User: The target is an FHA domain-containing protein from Aureliella helgolandensis.

Target sequence: MPSFIGLNFGRETENNTSGAVILRGPHQSIQLDIGHDGAVTIPVKDADGDPIDLDDSTLRLIIKDYRGANVATLENGSIARESPNVTVTVNGAATAKRRTLRWHLLDITDGGLVEVAAGYFPVY

Starting binder: DDEVDVDLDFSNEDFEYVKATSKSGYHLEVSGEFYEEKGEIDILIHIWEKGADPDDESQAKLFMVKIKSKKRKVKLRLDLDFLLNQ

Predicted starting complex, target first:
């Protein structure tokens, strides 16, 4: 984390996907039921379909609504990994209604910004 | 035909969100994410019928579209007759 004091909710840094190096394959849609409150497993593979090695990575998951507003930001300690997958917990408030969320999984190791997975959570 | 032109401008950030209304009165909200390295834009198009509540995303019909573009200023022409008859 840079020394970010601005506190516009460290959210500007937490929401930042601009200029990321894109390592991932195509967007993935991972459907969730309305009211889902719990585990979501995300496969993490590059454009060739090969697993991306995350063993020594510092990860961040950003979840936004369709208007770009932040819904959740999960930091490294909340992201379980067992290659080629990561597992996160998605709060039932985020899935309480029919909607489609945008998500980005970022490798931020050593101040980098590498998008290693991204897609949608269609909730219906 | 009921068409809507939507301008997406990614000059300042890699995300854009715009609102539009068709001549027939459909409310649209279009959002896009620009991926410079891939030369791609991932677009969500939400369309509400007349009488629907535009503050309620669940009342919208949703289309997920990917387009190729290395340009950060993009004009989309949306054909609602085509989109709504899918």
């Amino acid at each position: 984390m840079p020394s970010f004091i601005g506190l516009n909710f460290g959210r500007e840094t937490e929401n930042n996907t601009s200029g990321a190096v894109i390592l991932r394959g195509p967007h993935q849609s991972i459907q969730l039921d309305i009211g889902h409150d719990g585990a979501v497993t995300i496969p993490v593979k590059d454009a060739d379909g090969d697993p991306i090695d995350l063993d020594d990575s510092t990860l961040r998951l950003i979840i936004k609504d369709y208007r770009g507003a932040n819904v959740a930001t999960l930091e490294n300690g909340s992201i379980a990994r067992e290659s080629p997958n990561v597992t996160v917990t998605v709060n039932g408030a985020a899935t309480a209604k029919r909607r489609t969320l945008r998500w980005h999984l970022l490798d931020i190791t050593d101040g980098g910004l590498v998008e290693v997975a991204a897609g949608y959570f269609p909730v219906y | 035909d009921d068409e809507v032109d939507v301008d997406l401008d990614f000059s300042n950030e890699d995300f854009e969100y715009v609102k539009a209304t068709s001549k027939s009165g459909y409310h649209l909200e279009v959002s896009g994410e620009f991926y410079e390295e891939k030369g791609e834009i991932d677009i969500l198009i939400h369309i509400w019928e007349k009488g629907a509540d535009p503050d309620d995303e669940s009342q919208a019909k949703l289309f997920m579209v990917k387009i190729k573009s290395k340009k950060r200023k993009v004009k989309l022409r949306l054909d609602l007759d085509f989109l709504l008859n899918q």

Expert: Every binding outcome here is a prediction drawn from computed structures of the complex, and nothing is measured.

User: Does D56→G + E57→F + S58→K help or hurt?

Expert: It hurts predicted binding badly. In the reference, for now the starting design, binder E57 lies against target Y66 and R99 and hydrogen-bonds to the T100 backbone. Binder S58 makes a backbone hydrogen bond with target R98, while D56 only grazes target K97. The variant has no reliable placement, but losing acids and adding lysine plausibly suits this basic patch poorly.

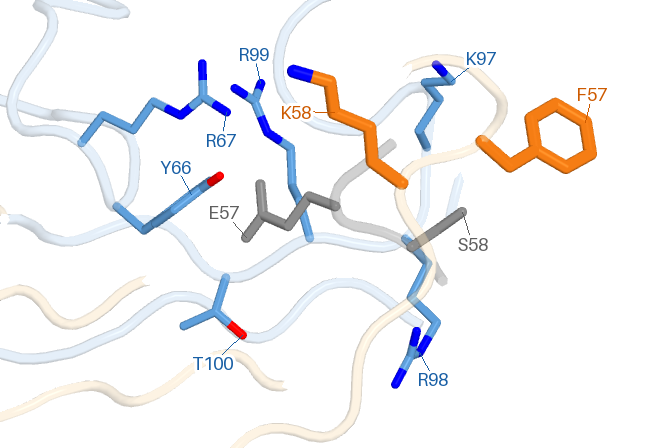
E57→F and S58→K on the reference pose near target Y66, R98 and R99, with old side chains gray, new ones orange and target residues blue. The close-ups each come from a single predicted structure, whose polar contacts are dashed; the text follows the consensus of the predictions, so the two can differ.

User: Does D2→E + Y35→K cost us anything in binding to the target?

Expert: Yes, much of the predicted binding is lost, and no dependable pose emerges. Binder Y35 normally rests on target I22, R24 and H27, hydrogen-bonding to the histidine. Lysine removes that ring and puts positive charge near an arginine. Binder D2 has no steady contact, making Y35→K the likelier cause.

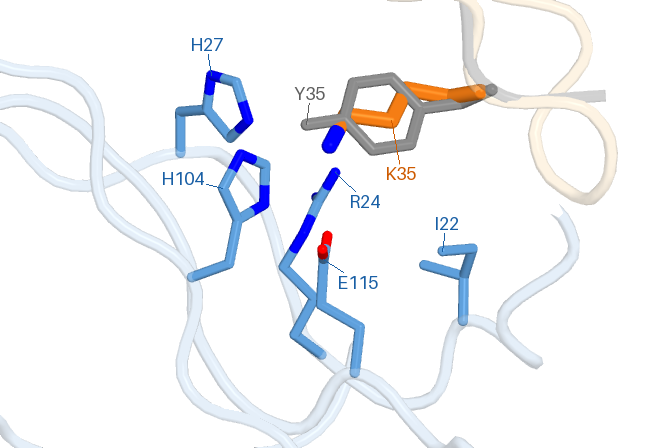
Y35→K on the reference pose near target I22, R24 and H27.

User: What happens to affinity when E29→W + E57→V is introduced?

Expert: Predicted affinity falls sharply. Binder E29 hydrogen-bonds to target Y66 and forms a salt bridge with R67, while binder E57 reaches the target's T100 backbone. The new placement is uncertain, but neither replacement can pair with an arginine or accept hydrogen bonds as glutamate does.

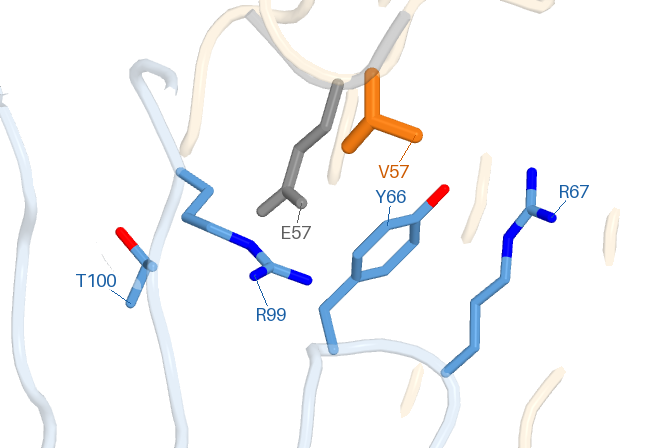
E57→V on the reference pose near target Y66, R99 and T100.

User: True or false: F15→G + I43→K would boost affinity.

Expert: False; predicted affinity goes far down, with no trustworthy pose. Binder F15 lies against target R67, G68 and R102, where an aromatic face suits the arginines. Glycine removes that surface and may loosen the strand. Binder I43 hardly reaches the target, so lysine there could instead disturb the binder's fold.

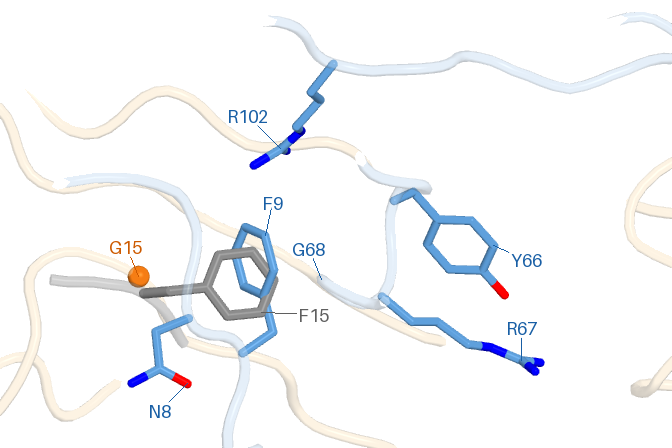
F15→G near target R67, G68 and R102.

User: Does F15→A + D55→L + K66→R help or hurt?

Expert: It hurts greatly in the prediction, and the binder finds no clear position. In the reference, binder D55 just brushes target R67, and binder K66 just brushes target H27. Suspicion falls on F15, since alanine cannot cover the target's arginines as the ring does, though the mutations are not separated.

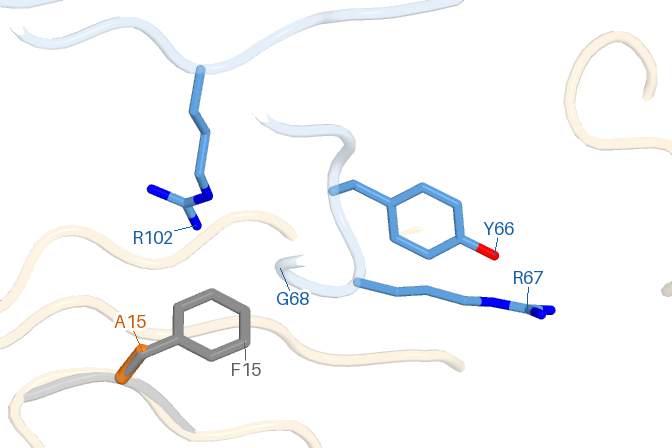
F15→A on the reference pose near target R67, G68 and R102.

User: Is there a cost to Y35→R + E37→D + D42→L?

Expert: Yes, a heavy predicted loss. Binder Y35 and D42 both hydrogen-bond to target H27 in the reference, and binder E37 bonds to the target's I22 backbone. The variant's pose is unresolved, but it alters all these partners together, and arginine may be unwelcome beside target R24.

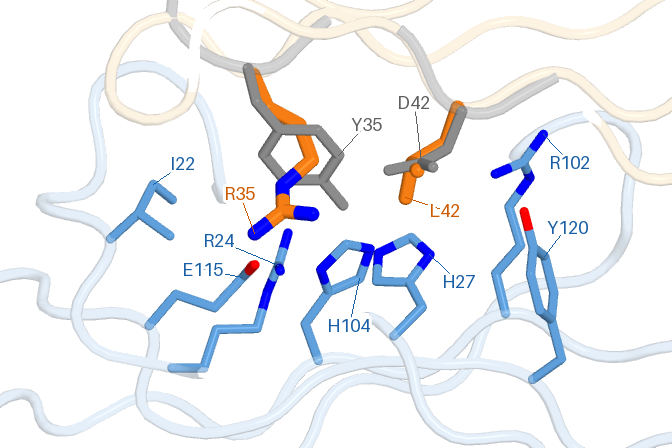
Y35→R and D42→L on the reference pose near target R24 and H27.

User: What happens to affinity with F15→K + D42→E + S58→N?

Expert: Modelled affinity falls. The binder adopts a different pose in which none of the new residues steadily touches the target. Gone are binder F15's contacts with target R67 and R102, D42's with target H27, and S58's with target R98. Lysine in place of a ring between arginines could encourage that move.

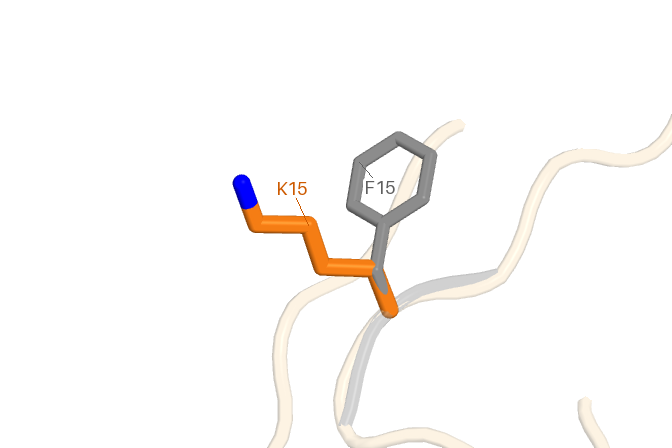
F15→K with the old binder laid onto the new pose, and no target residue close enough to draw.

User: True or false: E37→G + L44→Y would raise affinity.

Expert: False; computed affinity drops steeply, leaving no credible pose. Glycine lacks the side chain with which binder E37 reaches toward the target's I22 backbone. Binder L44 fits against target R102 and Y120, where a larger, more rigid tyrosine may crowd the interface.

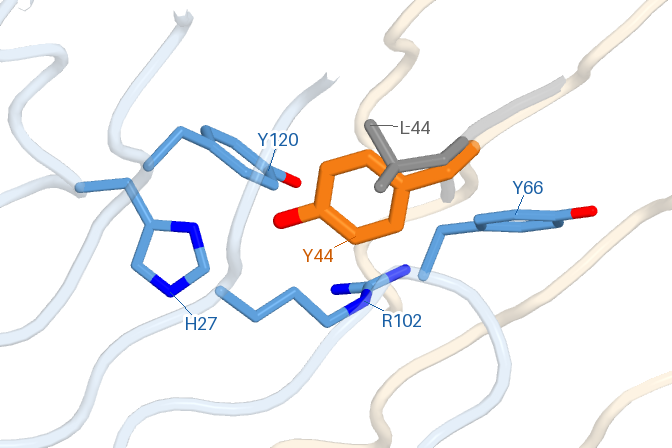
L44→Y on the reference pose near target R102 and Y120.

User: Does E33→R + A60→G help or hurt?

Expert: It is predicted to hurt severely. Binder E33 forms salt bridges with target K64 and R102 and hydrogen-bonds to H104, so reversing its charge probably turns attraction into repulsion. Binder A60 bonds to target R98 through its backbone, which glycine could still do, though more flexibly. No settled pose is available to check either idea.

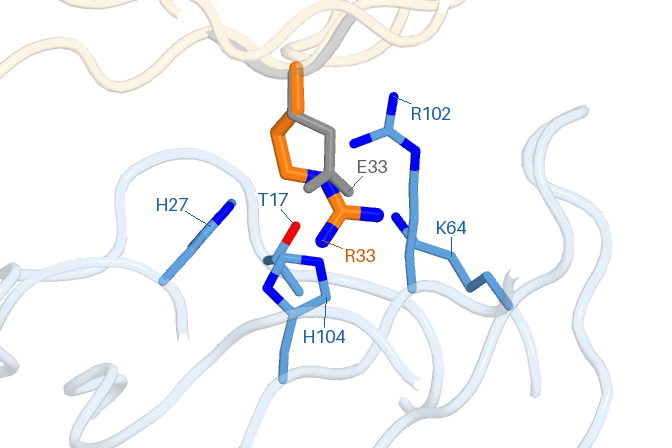
E33→R on the reference pose near target K64, R102 and H104.

User: Does E37→L + I43→H + P54→A cost us any binding?

Expert: Yes, the predicted loss is large, and the placement is unreliable. Leucine cannot reproduce binder E37's side-chain hydrogen bonding near target I22. Binder I43 and P54 make only glancing contacts, so the interface says little about their share.

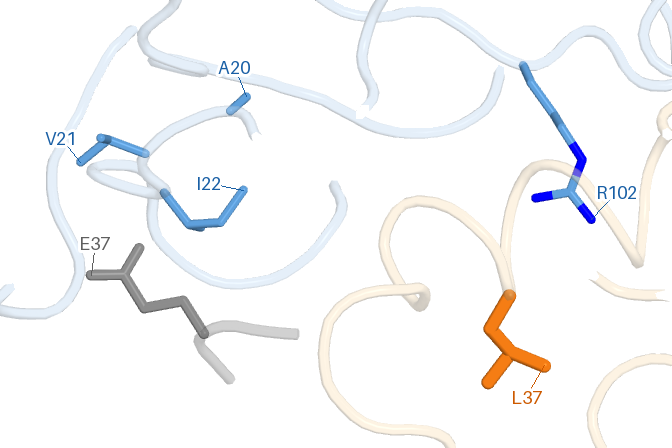
E37→L on the reference pose near target A20, V21 and I22.

User: How does affinity respond to Y17→E + E37→V + D42→S?

Expert: It falls a long way in the prediction. Binder Y17 leans on and hydrogen-bonds to target R67, while binder E37 and D42 bond to target I22 and H27. Glutamate might seem a good partner for R67, but it would sit near the binder's own acidic E29. Without a dependable pose, the cause stays open.

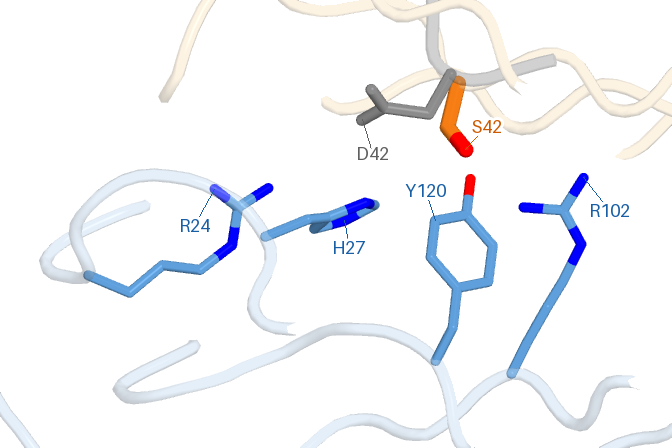
D42→S on the reference pose near target R24 and H27.

User: True or false: I43→L + H46→A would improve affinity.

Expert: False; predicted affinity goes down markedly, with no convincing pose. Binder H46 sits against target Y66, and alanine removes that ring contact. I43→L looks mild and scarcely involves the target, but leucine favors strands less than isoleucine, so it may contribute too.

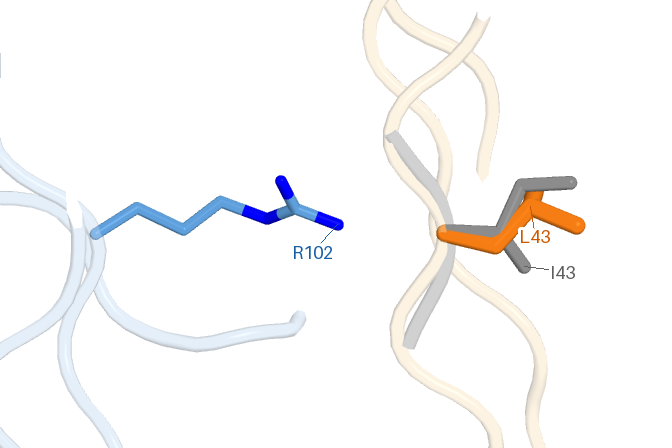
I43→L on the reference pose near target R102.

User: Does E33→N + L44→F help or hurt?

Expert: It hurts predicted binding, and the pose changes. Binder N33 hydrogen-bonds to target T100 and touches P122, replacing glutamate's salt bridges with K64 and R102. Binder F44 meets target R98 and R99 instead of R102 and Y120. Lost charge pairing and added bulk may both displace the binder.

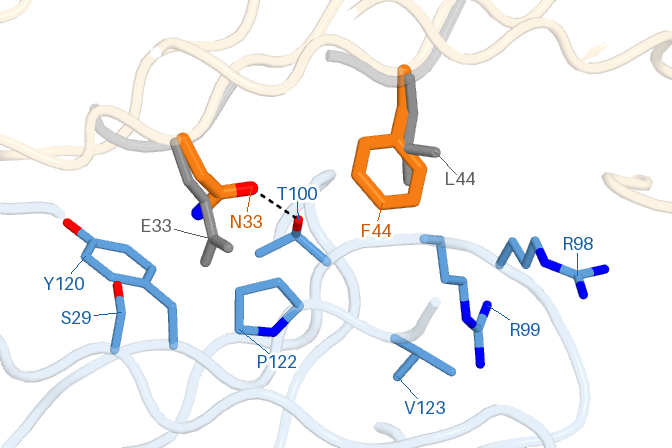
L44→F and E33→N near target R98, R99, T100 and P122, with the old binder laid onto the new pose.

User: Do we lose any binding with K38→Y + P54→T?

Expert: No, it gains a great deal of predicted binding and becomes the reference. Binder K38 touched only target I22. Tyrosine spreads across target R24, G25, P26 and A47 and hydrogen-bonds to the backbone of R24 and G25, so a ring with a hydroxyl seems to suit this loop. Binder T54, like proline, only skims target R67, making Y38 the likelier contributor, though it is not tested alone. The pose shifts, giving up binder E33's salt bridge with target K64 and binder D42's hydrogen bond with target H27.

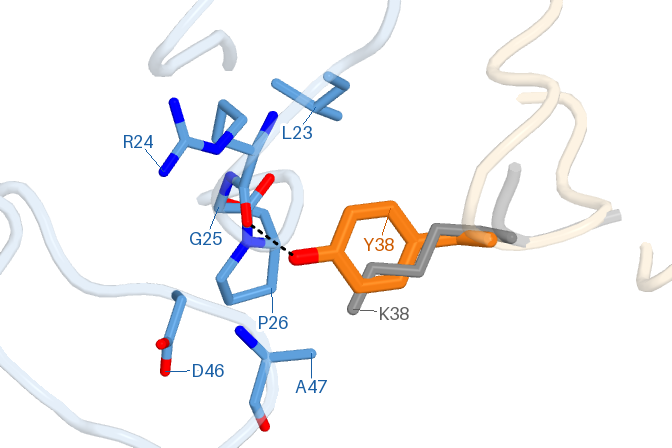
K38→Y near target R24, G25, P26 and A47, with the old binder laid onto the new pose.

User: What happens to affinity when E3→T + Y17→L is added to that reference?

Expert: Predicted affinity rises, and both mutations carry forward. Binder L17 still lies against target R67, without tyrosine's hydrogen bond, while position 3 stays off the interface. As the pose adjusts, binder D55 gains a salt bridge with R67. However, binder K19 brings like charge near that arginine, and binder E57 loses a salt bridge with target R99. The contacts do not clearly explain the net gain.

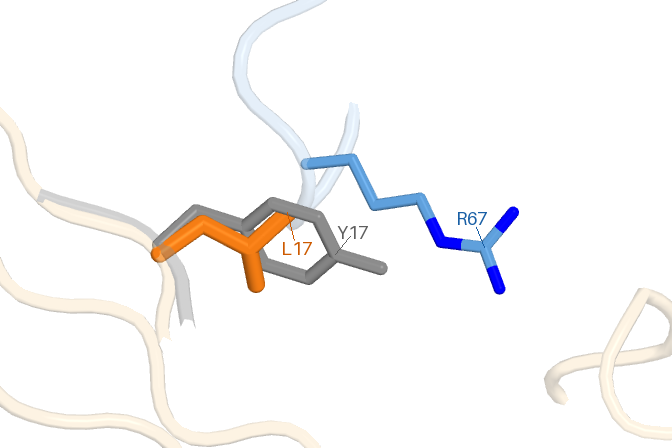
Y17→L beside target R67, with the old binder laid onto the new pose.

User: True or false: E29→D + E36→P + S58→T would strengthen binding.

Expert: False; predicted binding weakens drastically, and no firm pose remains. Aspartate keeps binder E29's charge but may be too short to reach target Y66 and R67. Binder E36 has no steady contact, yet proline could distort its loop. Threonine adds a branch where binder S58 meets target R98.

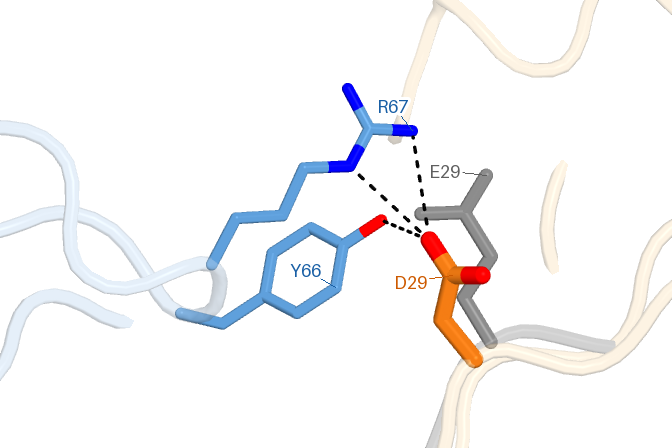
E29→D near target Y66 and R67.

User: Does E37→A + D42→E + E57→K help or hurt?

Expert: It hurts considerably, according to the prediction. The binder lands differently, and its position 37 loses contact with target L23. Binder E42 leaves target H27 for Y66 and a salt bridge with R102. Binder K57 leaves target Y66, R99 and T100, hydrogen-bonding to Q31 and Y124 instead. Reversing the charge beside R99 may drive this, and the new bonds apparently do not compensate.

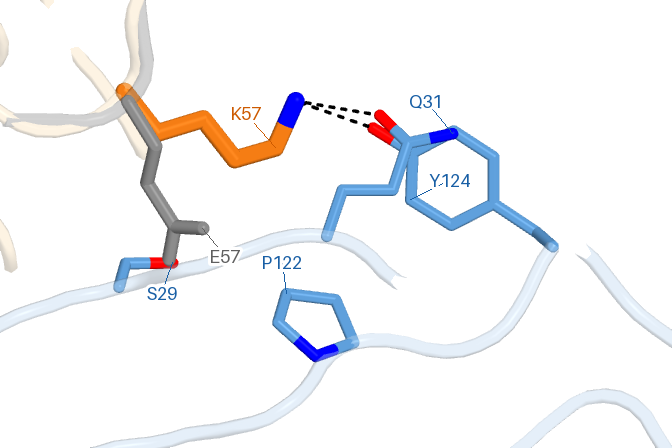
E57→K near target S29, Q31, P122 and Y124, with the old binder laid onto the new pose.

User: Does N12→K + D42→N + F63→V cost us anything?

Expert: No, it gains predicted binding and becomes the new reference. Binder N42 stays against target H27, keeping aspartate's size without its charge. Positions 12 and 63 have no steady target contact before or after. With a shift in pose, binder Y35 gains contact with target P26 and a hydrogen bond to the G25 backbone, and binder E37 forms a salt bridge with target R24. That closer fit may explain the gain, but no single mutation can be credited.

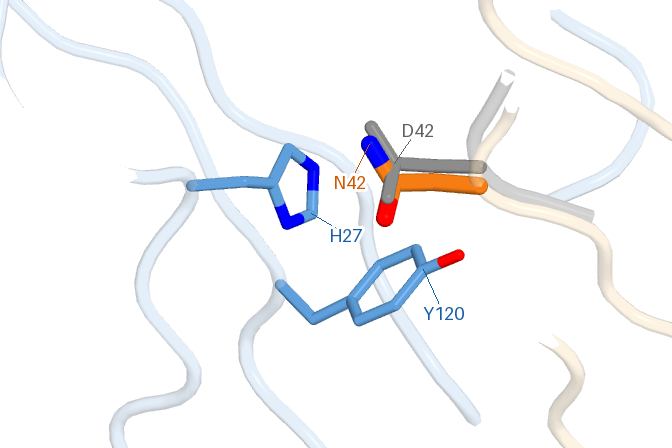
D42→N near target H27 and Y120.

User: What does E13→L + F15→D do to affinity?

Expert: Predicted affinity falls substantially, so the reference stays. Binder L13 picks up a contact with target N8. Binder D15 forms a salt bridge with target R102 but gives up the ring's contacts with R67 and G68. The pose shifts, breaking binder S31's hydrogen bond to target R102, E37's salt bridge with target R24 and L44's contact with target T100. Charge pairing seems a poor substitute for the aromatic surface here.

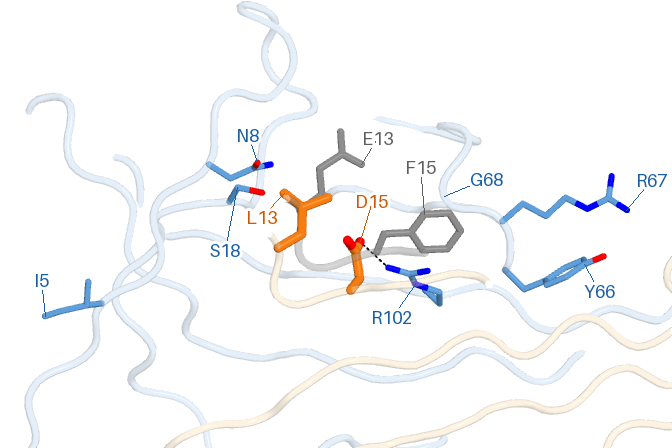
F15→D and E13→L near target N8, R67, G68 and R102.

User: Which design is best overall, and what does this target want from a binder?

Expert: The best carries E3→T + N12→K + Y17→L + K38→Y + D42→N + P54→T + F63→V. Its modelled interface is confident, and its predicted binding is far better than the starting design's.

Final binder: DDTVDVDLDFSKEDFELVKATSKSGYHLEVSGEFYEEYGEINILIHIWEKGADTDDESQAKLVMVKIKSKKRKVKLRLDLDFLLNQ

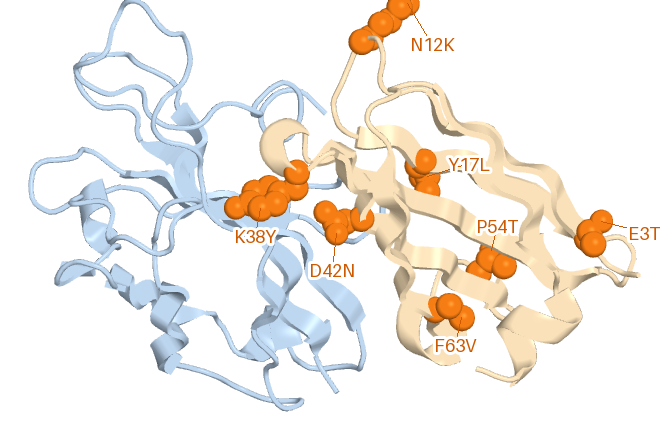
The whole final complex, with the target pale blue, the binder pale orange and side chains that differ from the start as orange spheres.

The predictions favor meeting this arginine-rich surface with well-placed acids and rings. Binder E29 and D55 pair with target R67, E33 with target R102, E37 with target R24, and E57, in the final model, with target R99. Binder F15 covers target R67, G68 and R102, while H46 and W48 flank target Y66. Tyrosines at binder positions 35 and 38 both cover the target's R24 to P26 loop and hydrogen-bond to its backbone.

Elsewhere, they favor leucine at binder position 17 against target R67, leucine at 44 against target R102 and Y120, and asparagine at 42 beside target H27. Small binder residues S31, S58 and A60 supply backbone hydrogen bonds to target R102 and R98.

They disfavor removing the ring at binder position 15 or 46, positive charge at 33, 35 or 57, aromatic bulk at 44, and replacing E29, E37, I43 or S58. Because every variant combines mutations, these preferences are inferences about positions rather than isolated effects.